# Side-chain replacements in a minibinder against flavodoxin

Flavodoxin target: MKKVVIVSGTVFGTSEEVAYAAEEMLQAQGIDVEYNNRVTYQQLAASEAEVLLVVTSTTGMGELPGALNVLVHELQDMPPQWAIKQGAIIALGDASYGETFCAGGEQVREMFAELGITELQPMLRLDGSATVTPELDAVPWIEQLISLLQA

Starting binder: SRRKRRLRIVKEKTMQALRENDGDQSEEELREYMNELFEEYDIDEADQEFLYKRMLKHLKRMKKR

Computed backbone of the complex, before any changes:
Amino acid sequence: MKKVVIVSGTVFGTSEEVAYAAEEMLQAQGIDVEYNNRVTYQQLAASEAEVLLVVTSTTGMGELPGALNVLVHELQDMPPQWAIKQGAIIALGDASYGETFCAGGEQVREMFAELGITELQPMLRLDGSATVTPELDAVPWIEQLISLLQA
Amino acid sequence: SRRKRRLRIVKEKTMQALRENDGDQSEEELREYMNELFEEYDIDEADQEFLYKRMLKHLKRMKKR
């Protein structure tokens, strides 16, 4: 069974809410998963996980939220030697942002490509301005991710 | 809708407060804070119950990490 590590980037906490829900759903299916909302580069680079799930919002300027922005740049500058070869992305955006809608998720996808991480399925794009329950909106996508992890 | 917008605002403020205090609030402190927001934003009783249960679940998740 492949081990999953979840990493999040958030402005208000919504990505954490979705990340916790994903962690719970994966755990309920017996998947070895860990989520540390304060993971450092060193901790992540030392992970034995084989799958990286990133749950992130986008700032109004189209950037990744603070700490995740730093982490992504560290990973790009200092690619680790690790077991992570597959990944998946949940992107929270605001449709009113137009061109920067889910731009944070796009930056993570670019990092995946640079690090040789293959997406298990297409990135989920959620309009955070349209929902009070983004974690419920993500359920069908997370269910499909689980089936792919168990295949 | 204006109802959904008010709910999102209250949720965002609550989530930010939880993050700022690293989930160290008690359930009672969360309830008191949210009750102030519910009054400020004129949130009806059904929506109050809905959102409080969700924020309490999130607080409990934060405390387990």

All structures and outcomes below were computed, not measured in the laboratory.

## R61L and R65Y

The predicted outcome of replacing R with L at binder position 61 and R with Y at position 65 was a large loss of binding. R61 had rested on target Y20 and paired with target E24, while R65 had hydrogen-bonded to target N37. The variant could not be placed reliably, and neither replacement could be blamed alone. The starting binder remained the working design.

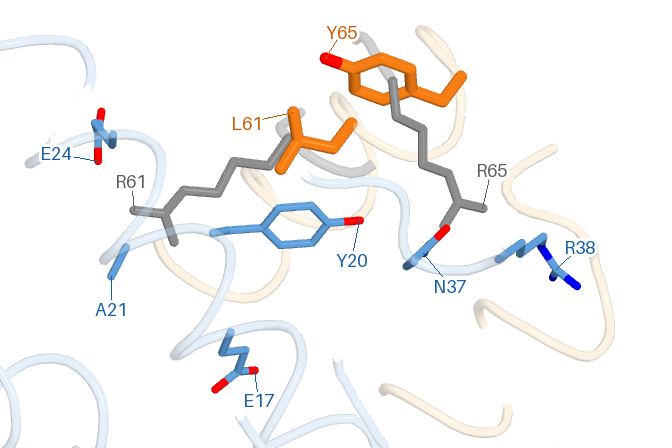
R61L and R65Y near target Y20, E24 and N37, with old side chains gray, new ones orange and target residues blue. Throughout, dashed lines are the polar contacts of just the one model drawn; the discussion ignores those that don't recur across predictions.

## E12H

Under E to H at position 12, modelled binding was worse. In the first helix, E12 had lain against target F12, whereas histidine only grazed target T14. Losing the contact with that aromatic ring probably contributed.

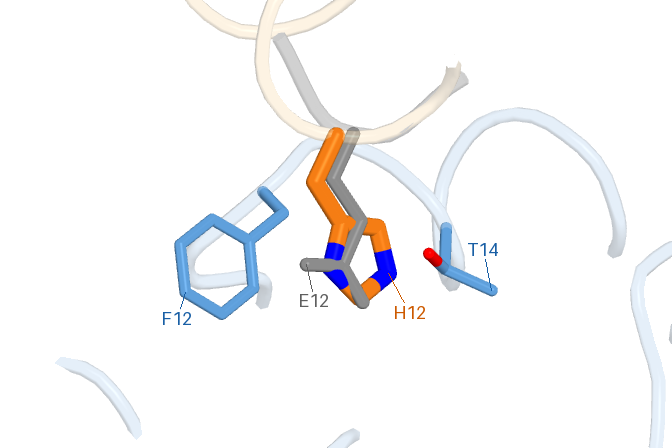
E12H beside target F12 and T14.

## R54I

R to I at position 54 appeared to impair predicted binding severely. From the third helix, arginine had formed salt bridges with target E17 and E135 and touched target T133. No dependable structure emerged, but a short hydrocarbon seemed poorly suited to this acidic site.

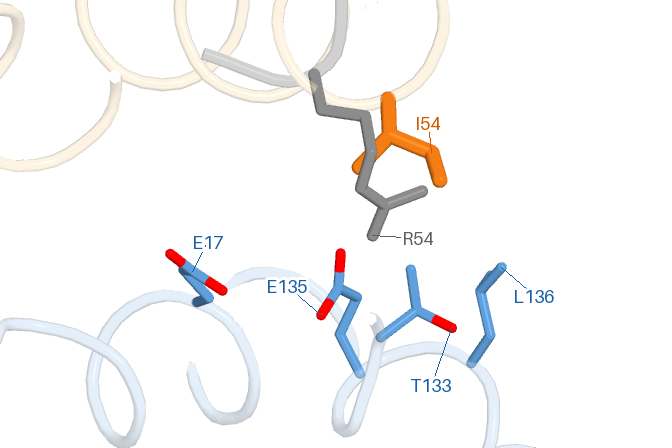
R54I near target E17, T133 and E135.

## R54V and R61I

The design with R to V at position 54 and R to I at position 61 was predicted to bind worse than the working design. V54 still met target T133, and I61 lay against target Y20 and E24, but both positions lost their salt bridges. New contacts from binder K4 and L7 to target V132 apparently did not compensate.

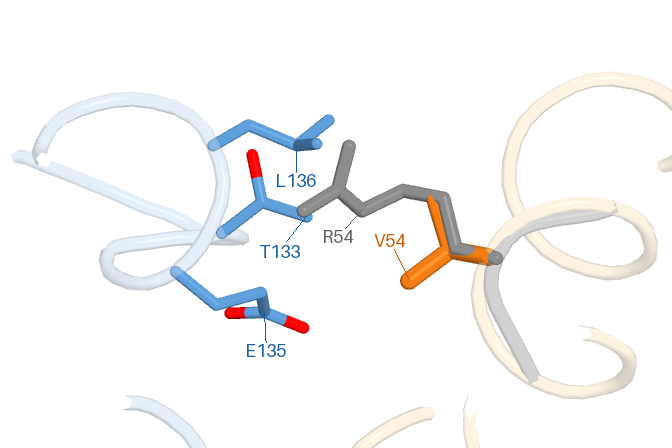
R54V near target T133 and E135, with the old binder laid onto the new pose.

## L51Q and R54Q

Together, L to Q at position 51 and R to Q at position 54 weakened the modelled interaction. Position 51 lost its faint contact with target V132. Q54 hydrogen-bonded to target E135 and the V132 backbone, but these neutral bonds may have been a poor exchange for arginine's salt bridges.

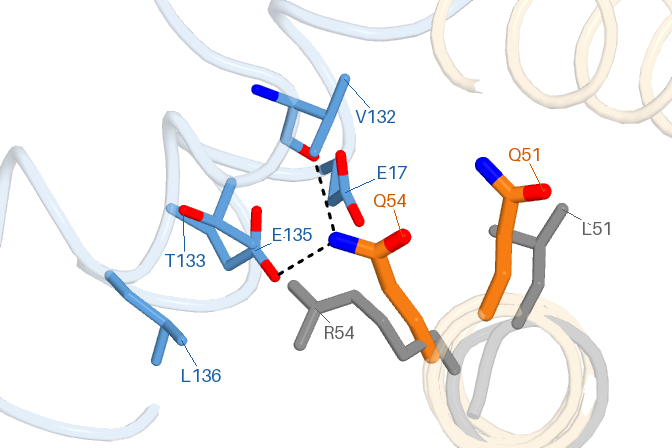
R54Q and L51Q near target E17, V132 and E135.

## K11R

With K to R at position 11 in place, predicted binding was far weaker than for the working design. The first-helix lysine had linked target E17 to the backbone of target V132. Arginine preserved the charge yet gave no reliable complex, suggesting that the site required lysine's compact tip.

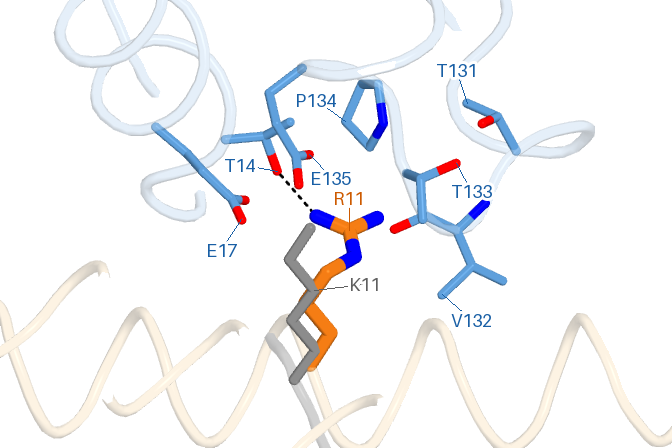
K11R among target T14, E17, V132 and E135.

## R8T

The computed outcome of R to T at position 8 was a loss of binding. R8 had stretched along target loop residues S129, T131 and V132, hydrogen-bonding to the S129 backbone. Threonine merely brushed S129 and V132 and was probably too small to cover the loop.

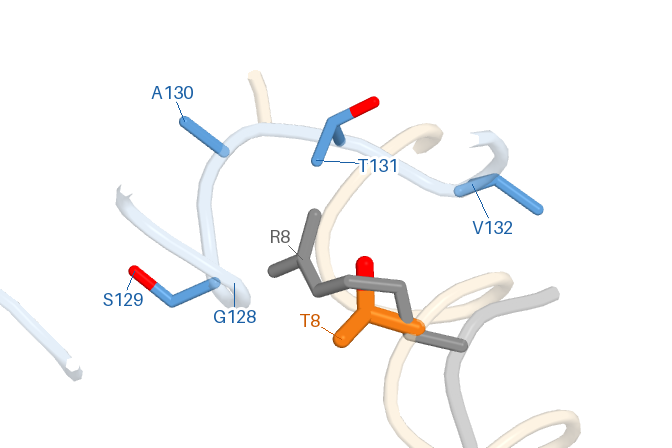
R8T beside the target loop from G128 to V132.

## R61K and M62I

Under R to K at position 61 and M to I at position 62, predicted binding was worse. Lysine kept the contact with target Y20 but not the salt bridge to target E24. I62, like the methionine, hardly reached Y20. The two effects could not be separated.

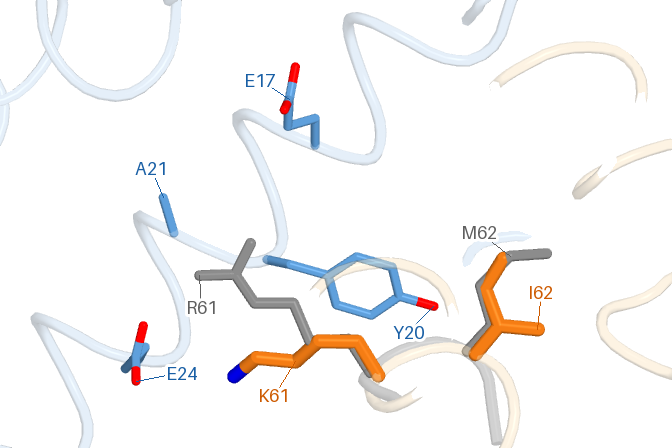
R61K and M62I near target Y20 and E24.

## R61N

R to N at position 61 appeared to impair computed binding greatly, leaving no trustworthy pose. Arginine had engaged target Y20 and E24, and asparagine may have been too short to lie along the tyrosine ring.

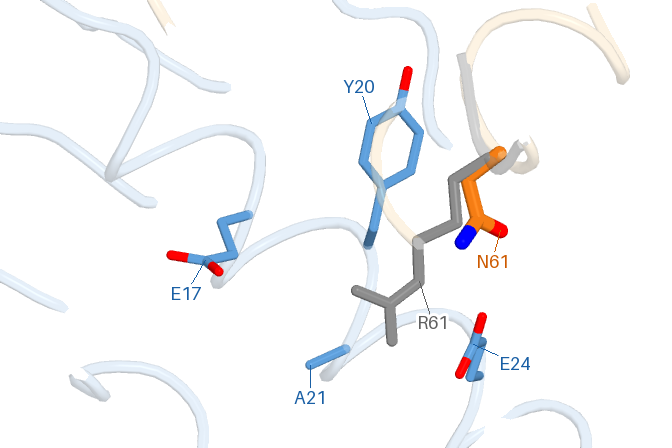
R61N laid onto the earlier design's pose, near target Y20 and E24.

## R65W

Compared with the working design, R to W at position 65 was predicted to bind worse. The terminal arginine had hydrogen-bonded to target N37, although close to the like charge of target R38. Tryptophan removed that repulsion but found no lasting contact of its own.

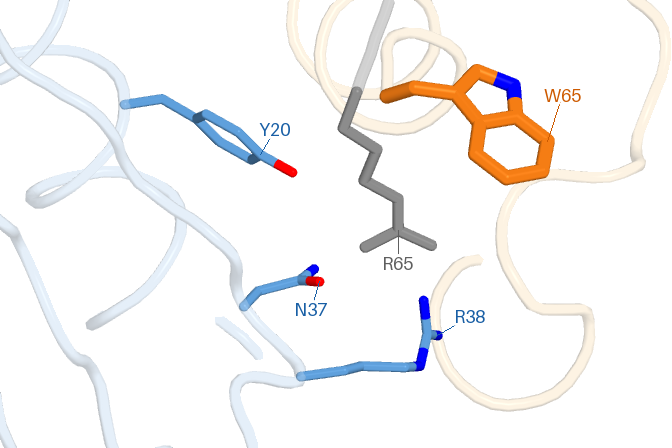
R65W with target Y20, N37 and R38.

## H58I

H to I at position 58 weakened the predicted interaction. The third-helix histidine had spanned E16, E17 and Y20 on a target helix, while isoleucine reached only E17 and Y20. A branched chain seemed to cover this surface less well than a flat ring.

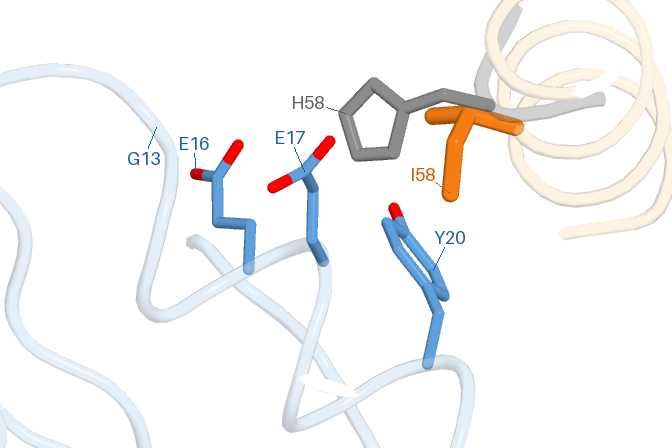
H58I facing target E16, E17 and Y20.

## D22N and M62E

With D to N at position 22 and M to E at position 62, modelled binding was weaker than for the working design. Neutralizing binder loop residue D22 broke its salt bridge to target R38. E62 paired with R38 instead, but brought negative charge near target E16. Either change could have been costly.

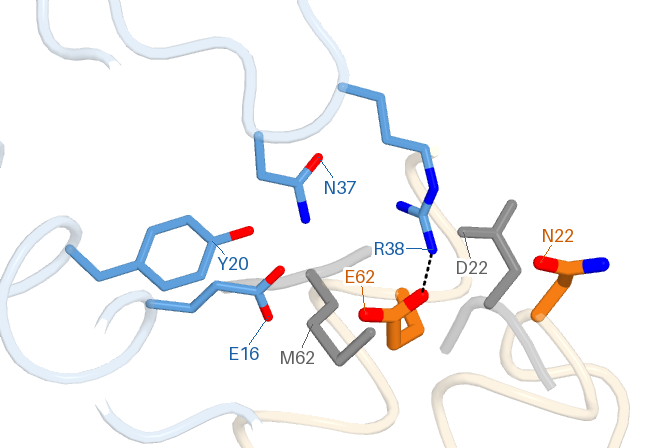
M62E and D22N near target E16 and R38.

## R19Y

The outcome of R to Y at position 19 was a predicted loss of binding. From the first helix, arginine had paired with target E16 and hydrogen-bonded to the backbone of target V11. Tyrosine hydrogen-bonded to E16, but gave up the charge pairing and the backbone bond, which probably mattered. The working design was still the starting binder.

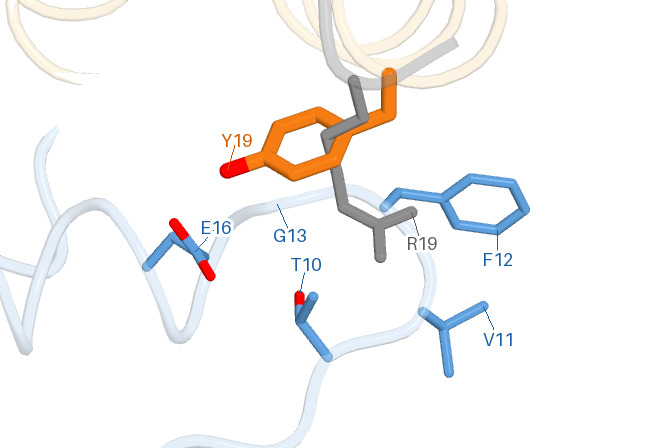
R19Y near target V11, G13 and E16.

## H58F

Under H to F at position 58, predicted binding was better. Phenylalanine covered target E16, E17 and Y20, as histidine had, and its larger, less polar ring may have fitted them more snugly. Elsewhere, binder M15 gained target T14 and binder M62 gained target Y20, while binder R8 and R19 shed some contacts. This became the working design.

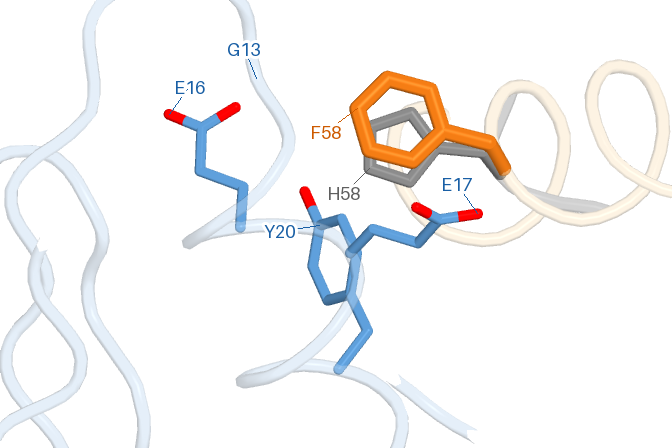
H58F facing target G13, E16, E17 and Y20.

## R54M and F58V

R to M at position 54 with F to V at position 58 appeared to impair modelled binding severely. The pair removed both the charge that met target E135 and the ring that covered target E16, E17 and Y20. No reliable structure resulted, and the share of each replacement remained unknown.

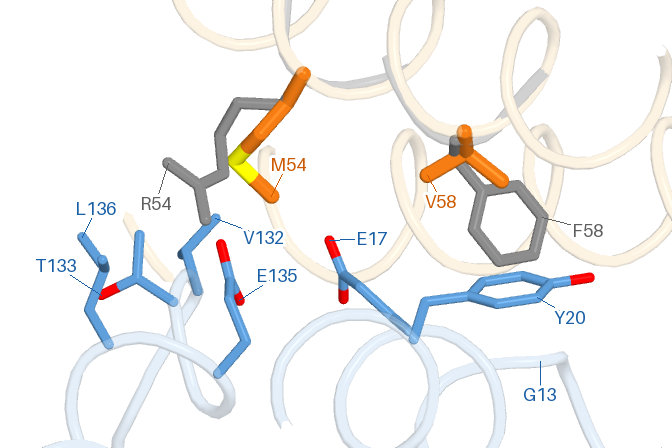
R54M and F58V laid onto the earlier design's pose, near target E17, Y20 and E135.

## R8I and R61E

The design with R to I at position 8 and R to E at position 61 was predicted to bind better than the working design. I8 gave up the backbone hydrogen bond to target S129 but lay along the whole stretch from S129 to V132. E61 stayed on target Y20, lost the salt bridge to target E24 and approached the like charge of target E23. Broader packing at position 8 was a plausible cause, though neither replacement was tested alone. Both were carried forward with F58.

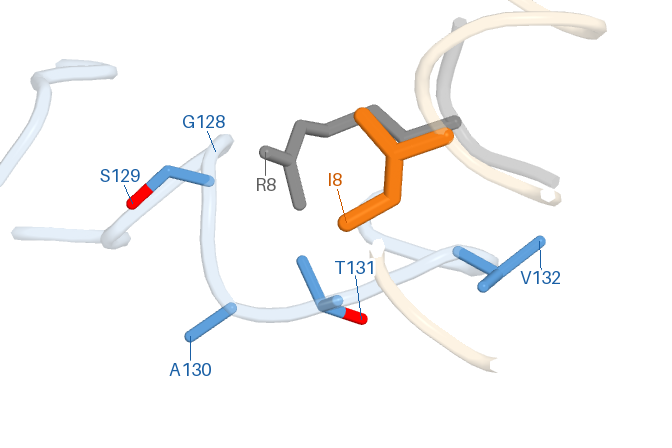
R8I beside target S129, A130, T131 and V132.

## E12H with I8, F58 and E61

In this working design, E to H at position 12 greatly weakened the predicted interaction. Glutamate had again rested against target F12. The histidine variant could not be positioned with confidence, so its contacts could not explain the size of the loss.

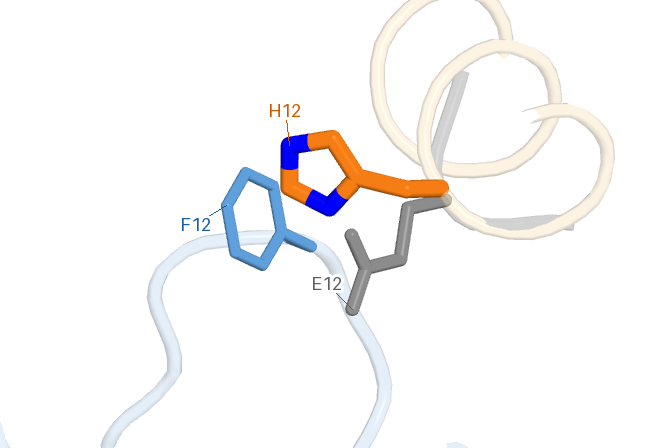
E12H laid onto the earlier design's pose, beside target F12.

## D42G

With D to G at position 42 in place, computed binding was about the same as for the working design. Neither residue made persistent contact with the target from this binder loop, and the replacement was not kept.

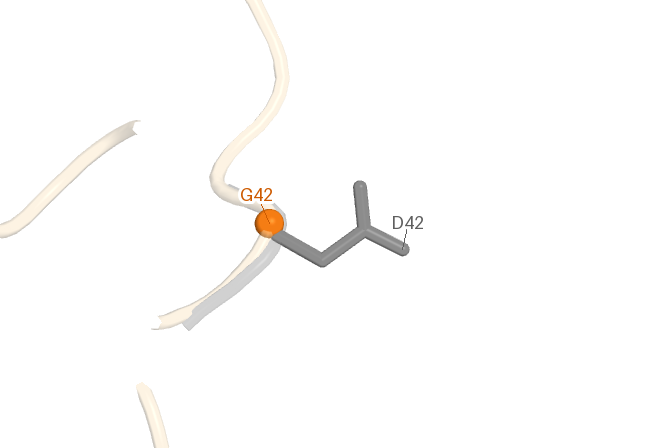
D42G, with no target residue close enough to be drawn.

## K4L and M15L

The predicted outcome of K to L at position 4 and M to L at position 15 was a large loss of binding. In the first helix, K4 had hydrogen-bonded to the backbone of target A130, and M15 had nestled against target G13 and T14. A leucine side chain could not supply that bond and may have fitted less well than flexible methionine. Without a credible pose or separate tests, the cause stayed unresolved.

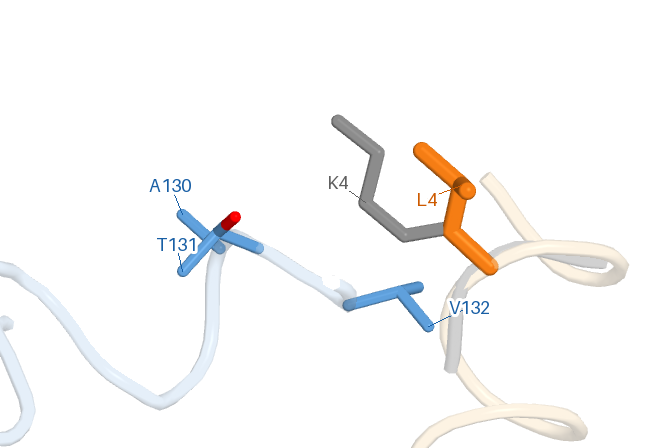
K4L laid onto the earlier design's pose, near target A130, T131 and V132.

## The resulting design

The best design carried R to I at position 8, H to F at position 58 and R to E at position 61. Its interface was modelled with confidence, and its predicted binding was far better than that of the starting binder.

Final binder: SRRKRRLIIVKEKTMQALRENDGDQSEEELREYMNELFEEYDIDEADQEFLYKRMLKFLKEMKKR

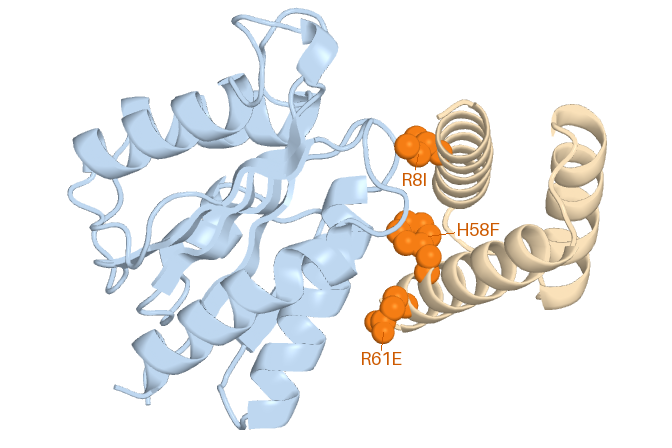
The final complex, with the target pale blue, the binder pale orange and side chains that differ from the start as orange spheres.

## What the predictions favored

The predictions favored a binder whose first and third helices met flavodoxin's acidic residues with specific positive side chains: K11 for target E17, R19 for target E16 and R54 for target E135. Around these they favored packing, with an aromatic ring at position 58, best as phenylalanine, and a side chain at position 8 able to cover target S129 to V132, as isoleucine did.

Binder E12 was preferred to histidine against target F12. Position 61 seemed to need enough length to lie on target Y20, but positive charge there was dispensable alongside I8 and F58. Binder K4, M15 and D22 also held contacts, although their importance was tested only in paired replacements.

The changes to avoid, by these predictions, were removing the charge at binder positions 19 and 54, placing a branched aliphatic residue at 58, shortening 8 to threonine or 61 to asparagine, and putting tryptophan at 65. Even the charge-preserving K to R at position 11 was strongly disfavored, suggesting that this target selected for side-chain shape as well as charge.